The target is the bacterial Holliday junction ATP-dependent DNA helicase RuvB.

Target sequence: MEELSAIIKRSSNILNVKIDDLATKQIAMRSRGTPRIANRLLRRVRDFHQVNSKTNKIDSDVASKAMELEGVDQKGLDRLDRQYLLTLSKNYNGGPAGIEALAATLNEESQTLMDVVEPYLLKIGFIIRTPSGRKVTIDGLKYAGIQVRKTDENQKRMF

Starting minibinder sequence: NEEEEEKLDFEIDYLFEQAYKAAKEKNKEKYREIVKKLSKLIEEDDDDYAYFFEELLRNAMKELQ

Computed backbone of the complex, before any changes:
């Protein structure tokens, strides 16, 4: 967190942009521990600020709105990451589900899911890989339940 | 692999910092050495780092003047 915040501050100097500490932390939180993602998000926030704000300094409100438009949430998950979790949680009742089944349901290639989506979800403890396939964890269910609470209530009635 | 890419990303960030610092110190020799290293590490089609590299060059030139 502090290391990425320092990177964002230094990169803001290179871009000649003014950014407050809260906005810096908002970007760092969503950067997945990765300098490349942090710098990409900083550029997106700067571009959004230039078009949508008359202020001289990027604040946390501007940064949050820009990253919402970019489709990246406070956990650093993008739309495909969220669709993966929702699919495993709802369509497959939390798993286990095979990678080929998930790929077919998501209309994605299995290799994309294994190389781009799953490594971060495994790292933050939202899924596990078992011999029978992928399963969502309690933390992954909590995240997915927050995103689709109304659907969860309907499925509970089916039990 | 992801571990090698992460190490490269942190190395590039470190070099950006050192280049900007060298420019602020008016150390043209050190600045040019670091810029040469960055140009070898950053591919032209790398939309993320190529953009920051161009901004570094533009803004550090002001410091060296």
């Amino acid at each position: 967190m502090e290391e990425l915040s320092a990177i964002i501050k230094r990169s803001s100097n290179i871009l000649n942009v003014k950014i407050d500490d809260l906005a810096t932390k908002q970007i760092a939180m969503r950067s997945r521990g990765t300098p490349r993602i942090a710098n990409r998000l900083l550029r997106r926030v700067r571009d959004f600020h230039q078009v949508n704000s008359k202020t001289n300094k990027i604040d946390s409100d501007v940064a949050s709105k820009a990253m919402e438009l970019e489709g990246v949430d406070q956990k650093g998950l993008d739309r495909l990451d969220r669709q993966y979790l929702l699919t495993l949680s709802k369509n497959y009742n939390g798993g286990p589900a095979g990678i080929e089944a998930l790929a077919a349901t998501l209309n994605e290639e299995s290799q994309t899911l294994m190389d781009v989506v799953e490594p971060y979800l495994l790292k933050i403890g939202f899924i596990i890989r078992t011999p029978s396939g992928r399963k969502v964890t309690i933390d992954g269910l909590k995240y997915a339940g927050i995103q689709v609470r109304k659907t969860d209530e309907n499925q509970k009635r089916m039990f | 692999n992801e571990e090698e890419e992460e190490k490269l990303d942190f190395e590039i960030d470190y070099l950006f910092e050192q280049a900007y610092k060298a420019a602020k110190e008016k150390n043209k020799e050190k600045y040019r050495e670091i810029v040469k290293k960055l140009s070898k590490l950053i591919e032209e089609d790398d939309d993320d780092y190529a953009y920051f590299f161009e901004e570094l060059l533009r803004n550090a030139m002001k410091e060296l003047q």

All structures and binding effects described here are computed predictions, not measurements.

The first variant, F10→A/Y20→W/D47→I/D48→V, is strongly disfavored by the calculation. It has no reliable bound structure, so only the starting contacts offer clues. Alanine removes the binder ring lying against target E3, I7 and P35, and valine cannot replace binder D48's salt bridges to target R36 and R40.

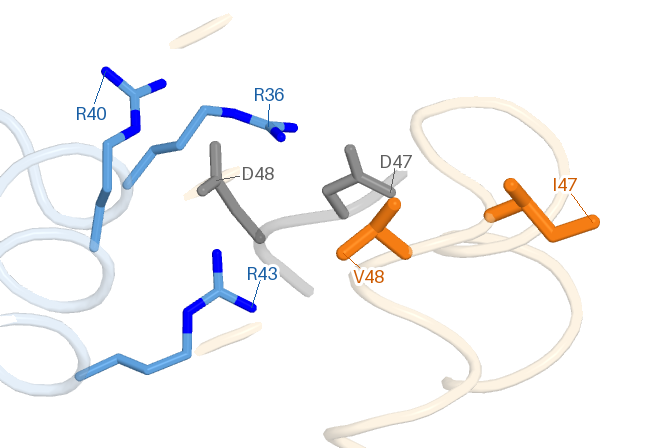
D48→V/D47→I overlaid on the earlier pose near target R36, R40 and R43, with old side chains gray, new ones orange and target residues blue. Throughout, dashed lines are the polar contacts of just the one model drawn; the text counts only contacts that most of the models share.

E6→Q/Y20→K/Y49→L/F52→V comes out far behind the starting design in the prediction, with its placement unresolved. Binder Y49 originally hydrogen-bonds to the target R36 backbone, while binder F52 rests on target L15 and N39. Shrinking these aromatics together may leave helix 3 poorly packed.

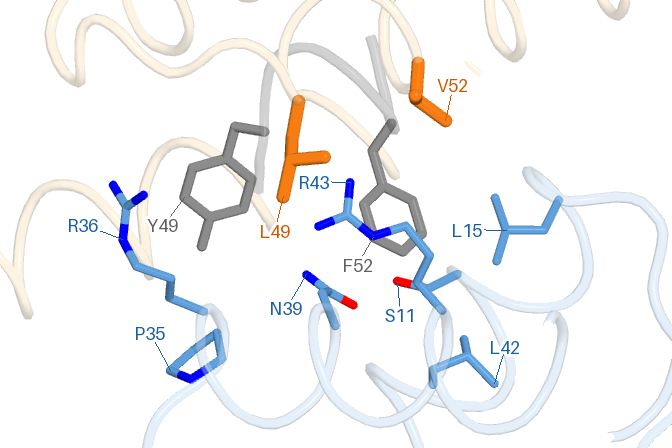
F52→V/Y49→L overlaid on the earlier pose near target L15, R36 and N39.

For E17→M/Y51→H, the predicted effect is strongly negative, and no dependable complex emerges. Methionine lacks the charge that pairs binder E17 with target R10. Histidine may fall short of target L15, R43 and R46, which the tyrosine reaches.

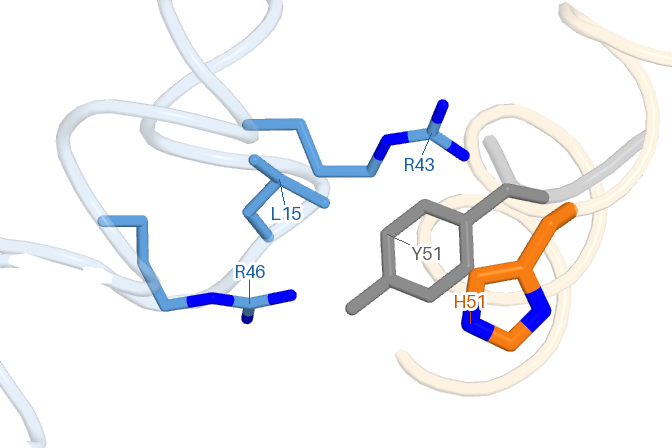
Y51→H overlaid on the earlier pose beside target L15, R43 and R46.

D9→F/D47→P/F52→Q/E55→Y falls far behind in the prediction. Its binding mode is uncertain, but possible costs include losing binder D9's salt bridge to target R36 and presenting a polar glutamine to hydrophobic target L15.

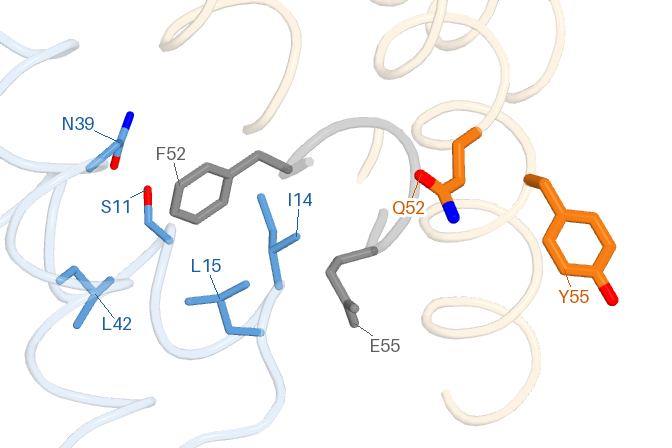
F52→Q/E55→Y overlaid on the earlier pose near target I14, L15 and N39.

The calculation disfavors F10→I/F16→W/E17→A/Y20→V and cannot place it reliably. The substitutions reshape the side chains facing target I7, P35 and I14 and remove an acid paired with target R10. Their separate effects are unknown.

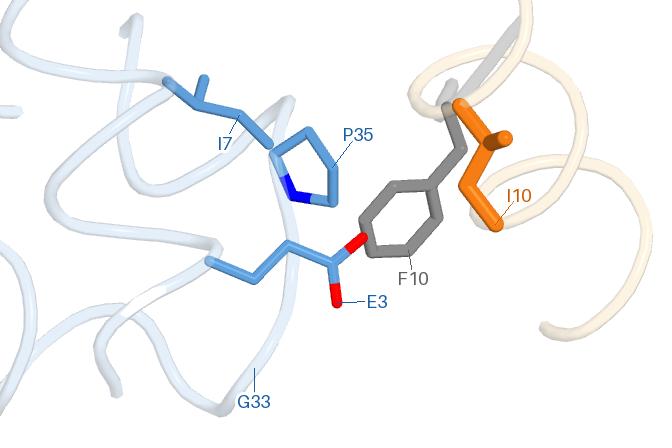
F10→I overlaid on the earlier pose among target E3, I7, G33 and P35.

F10→I/Y51→D has a negative predicted effect, again without a trustworthy pose. Isoleucine offers target I7 and P35 less surface than phenylalanine, and aspartate probably cannot reproduce tyrosine's packing on target L15. The starting design remains the running best.

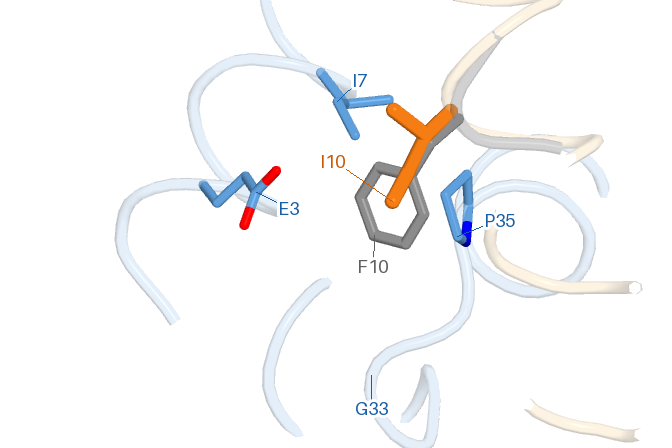
F10→I superimposed on the earlier pose beside target I7 and P35.

E2→Q/F10→W comes out ahead in the prediction and becomes the running best. Binder W10 keeps target E3, I7 and P35, reaches target L4 and hydrogen-bonds to the target G33 backbone. Binder D13 also gains target P35, while binder Q2 simply retains target P119. The larger ring is the likelier contributor, though it is not tested alone.

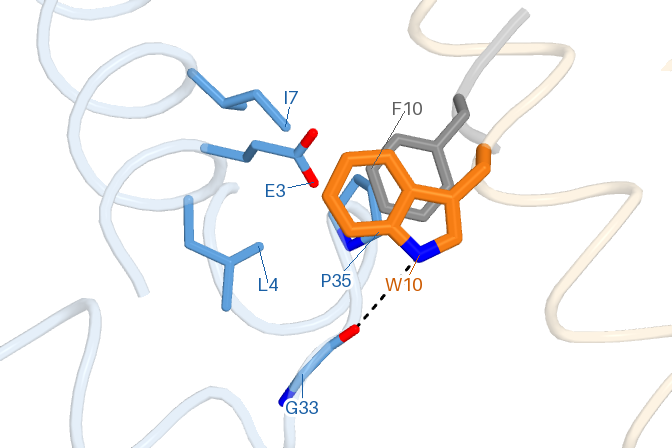
F10→W among target E3, L4, I7, G33 and P35.

E6→S/D46→E is disfavored by the calculation and set aside. In the running best, binder E6 and D46 form salt bridges with target K123 and R36, respectively. Serine only grazes target G33, and the new glutamate finds no stable partner, suggesting that an acid's geometry matters as well as its charge.

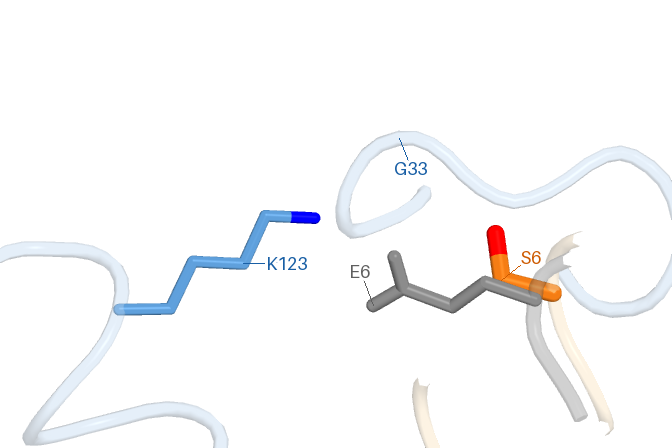
E6→S with target G33 and K123.

With Y49→M/L56→M, the predicted effect is positive, and both substitutions carry forward. Binder position 49 shifts from target R36 to N39 and R40, while binder M56 keeps leucine's contacts with target S11, I14 and L15. Flexible methionines may fit these surfaces more closely. Elsewhere, binder Y20 gains target N13, binder N59 hydrogen-bonds to the target L15 backbone, and binder D13 loses target P35.

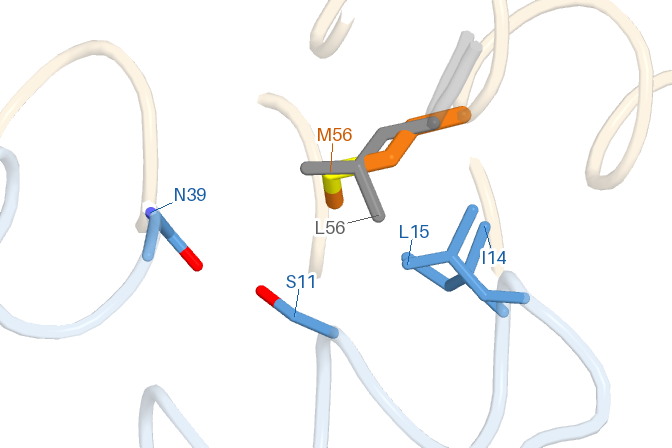
L56→M beside target S11, I14, L15 and N39.

D13→F/Y51→D comes out behind in the prediction. Binder F13 spreads across target I7, P35, R36 and N39 but gives up the salt bridge to target R10, and binder F16 loses target I14. Binder position 51 now has no persistent contact in either form, so trading charge for bulk at position 13 is the more plausible cost.

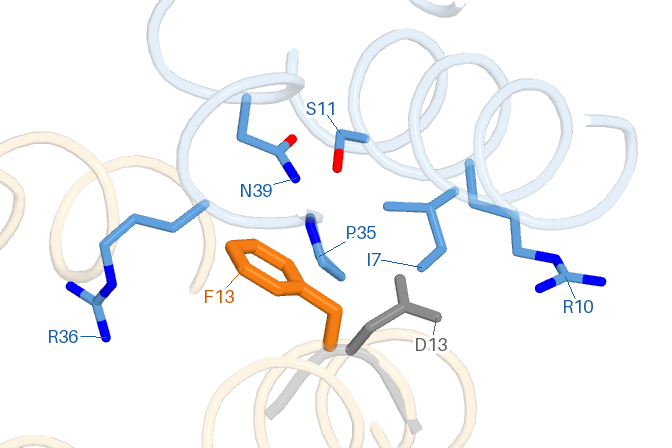
D13→F near target I7, R10, P35, R36 and N39.

The calculation strongly disfavors Y20→R/D48→N, leaving the bound arrangement uncertain. Arginine replaces a ring resting on target N13 and I14, and asparagine neutralizes an acid lightly touching target R40 and R43. A more positive binder probably suits this arginine-rich face poorly.

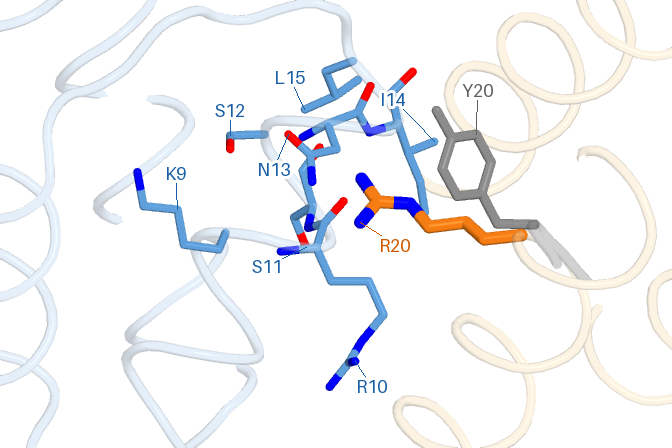
Y20→R overlaid on the earlier pose near target R10, N13 and I14.

M49→A/F52→I/F53→L/A60→G has a large negative predicted effect and yields no reliable complex. Every side chain shrinks, which may strip away the packing of binder M49 on target N39 and R40, and of binder F52 on target L15, N39 and R43. Glycine may also loosen the helix.

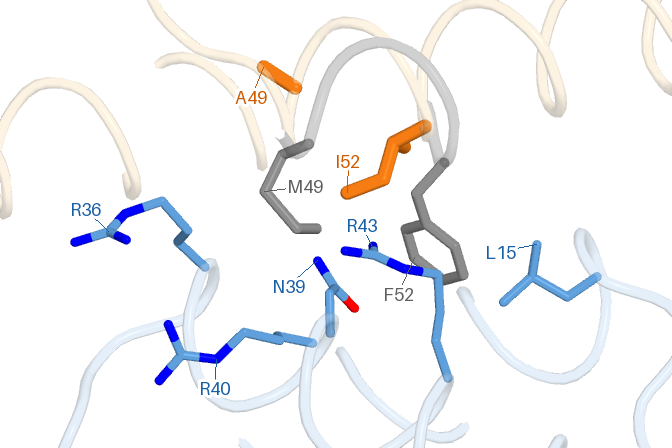
F52→I/M49→A with target L15, N39, R40 and R43.

Q2→H/E17→Y/F52→L/A60→I is favored by the calculation and becomes the running best. Binder H2 packs against target D115 and P119 and hydrogen-bonds to the former's backbone, while binder I60 turns a glancing contact with target I14 into hydrophobic packing. Binder L52 keeps phenylalanine's partners, and binder Y17 lies against target R10 without the old salt bridge.

Nearby, binder D13 regains target P35 and binder Y20 trades target N13 for R10, while binder F16 and M49 lose target I14 and N39, respectively. No single substitution can take the credit.

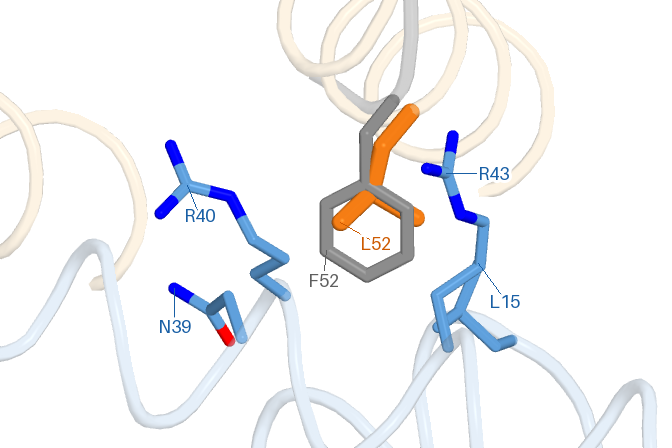
F52→L among target L15, N39, R40 and R43.

L52→F/M56→I comes out about level in the prediction, so the running best stands. Binder position 52 keeps the same partners, binder I56 misses target S11, and binder N59 loses its hydrogen bond to the target I14 backbone. Renewed contacts of binder E6 with target K123 and binder M49 with target N39 may compensate.

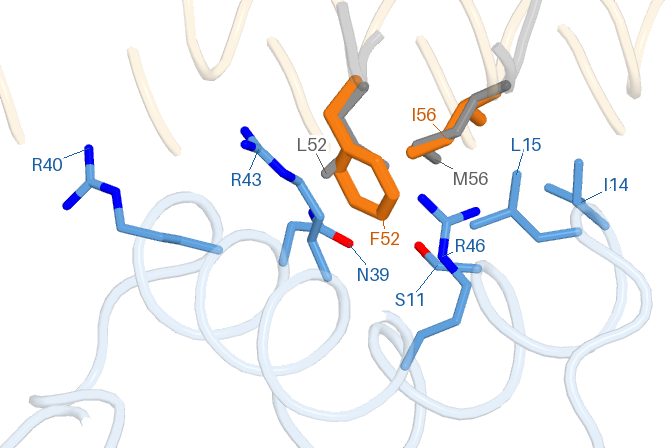
L52→F/M56→I near target S11, I14, L15, N39 and R43.

The predicted effect of E5→Q/D48→E is positive, making this variant the running best. Binder D48 by now forms salt bridges with target R43 and R44. The longer glutamate keeps them and adds packing on target R40, although a backbone hydrogen bond to target R43 disappears. Binder Q5, previously without a steady contact, brushes target R36, and binder D9 gains target T34. Glutamate's reach is a plausible explanation, but it is not isolated.

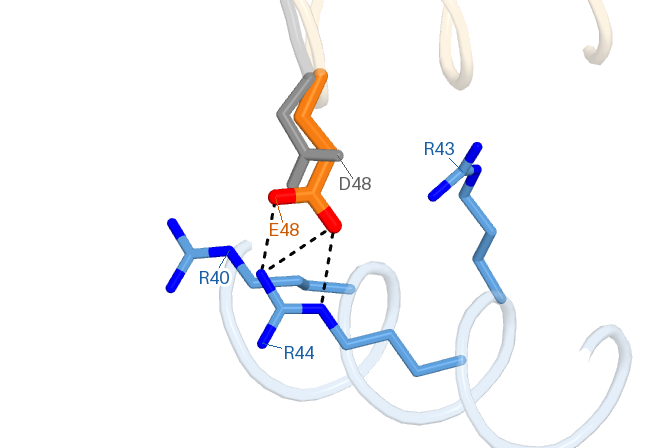
D48→E beside target R40, R43 and R44.

E48→Y/E55→K lands far behind in the prediction. Tyrosine packs along target R40, R43 and R44 and hydrogen-bonds to R43, but forfeits the salt bridges. Lysine keeps target L15 yet puts a positive charge beside target R46, formerly binder E55's partner. The added packing apparently cannot offset the poorer charge match.

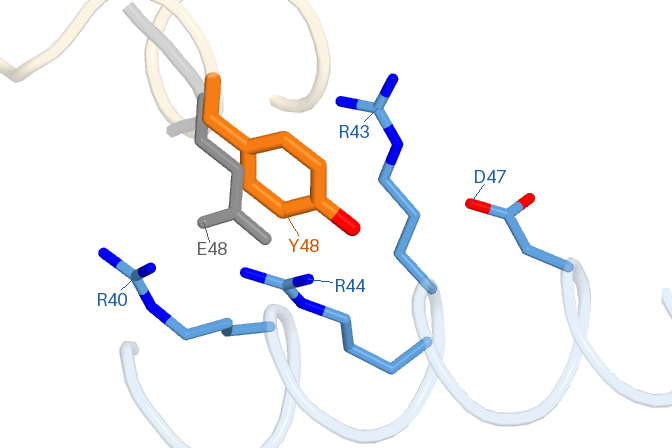
E48→Y with target R40, R43, R44 and D47.

L52→W/E55→Y is heavily disfavored by the calculation. Both rings touch target L15, but binder position 52 loses target N39 and position 55 loses its salt bridge to target R46. Binder E48 also leaves target R40, and binder N59 loses its hydrogen bond to target I14. Bulk may displace helix 3, although the missing charge could matter as much.

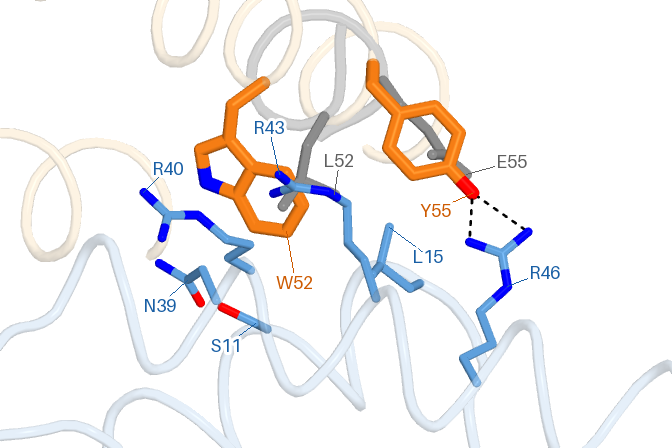
L52→W/E55→Y near target L15, N39, R43 and R46.

The overall best design carries E2→H/E5→Q/F10→W/E17→Y/D48→E/Y49→M/F52→L/L56→M/A60→I. It comes out far ahead of the start in the prediction, with a confidently modelled interface.

Final minibinder sequence: NHEEQEKLDWEIDYLFYQAYKAAKEKNKEKYREIVKKLSKLIEEDDDEMAYLFEEMLRNIMKELQ

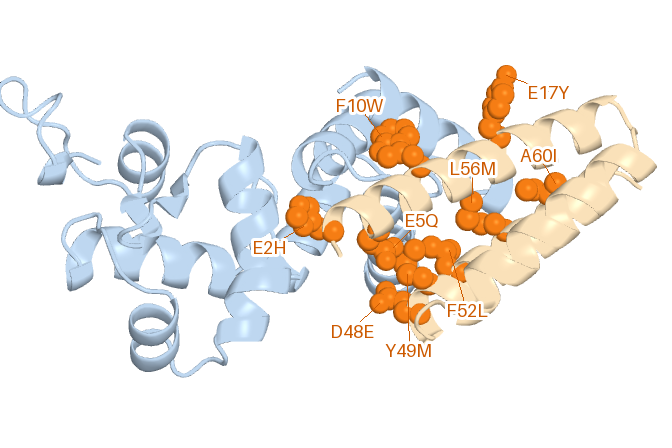
The final complex, with the target pale blue, the binder pale orange and side chains that differ from the start as orange spheres.

Against this target, the predictions favor hydrophobic packing bordered by acids. On binder helix 1, that means a large aromatic at position 10 over target L4, I7 and P35, with tyrosines at 17 and 20 along target R10. On helix 3, they favor methionine at 49 against target R36 and R40, and leucine or phenylalanine at 52 against target L15. Nonpolar side chains at binder 56 and 60 cover target I14, whose backbone binder N59 hydrogen-bonds.

The favored acids pair binder E6 with target K123, binder D9 and D45 with target R36, binder D13 with target R10, binder E48 with target R43 and R44, and binder E55 with target R46. The acid at binder 17 is replaceable. Although every variant combines substitutions, the predictions argue against removing the acids at 13, 48 or 55, adding positive charge near the target's arginines, or shrinking several packing residues at once.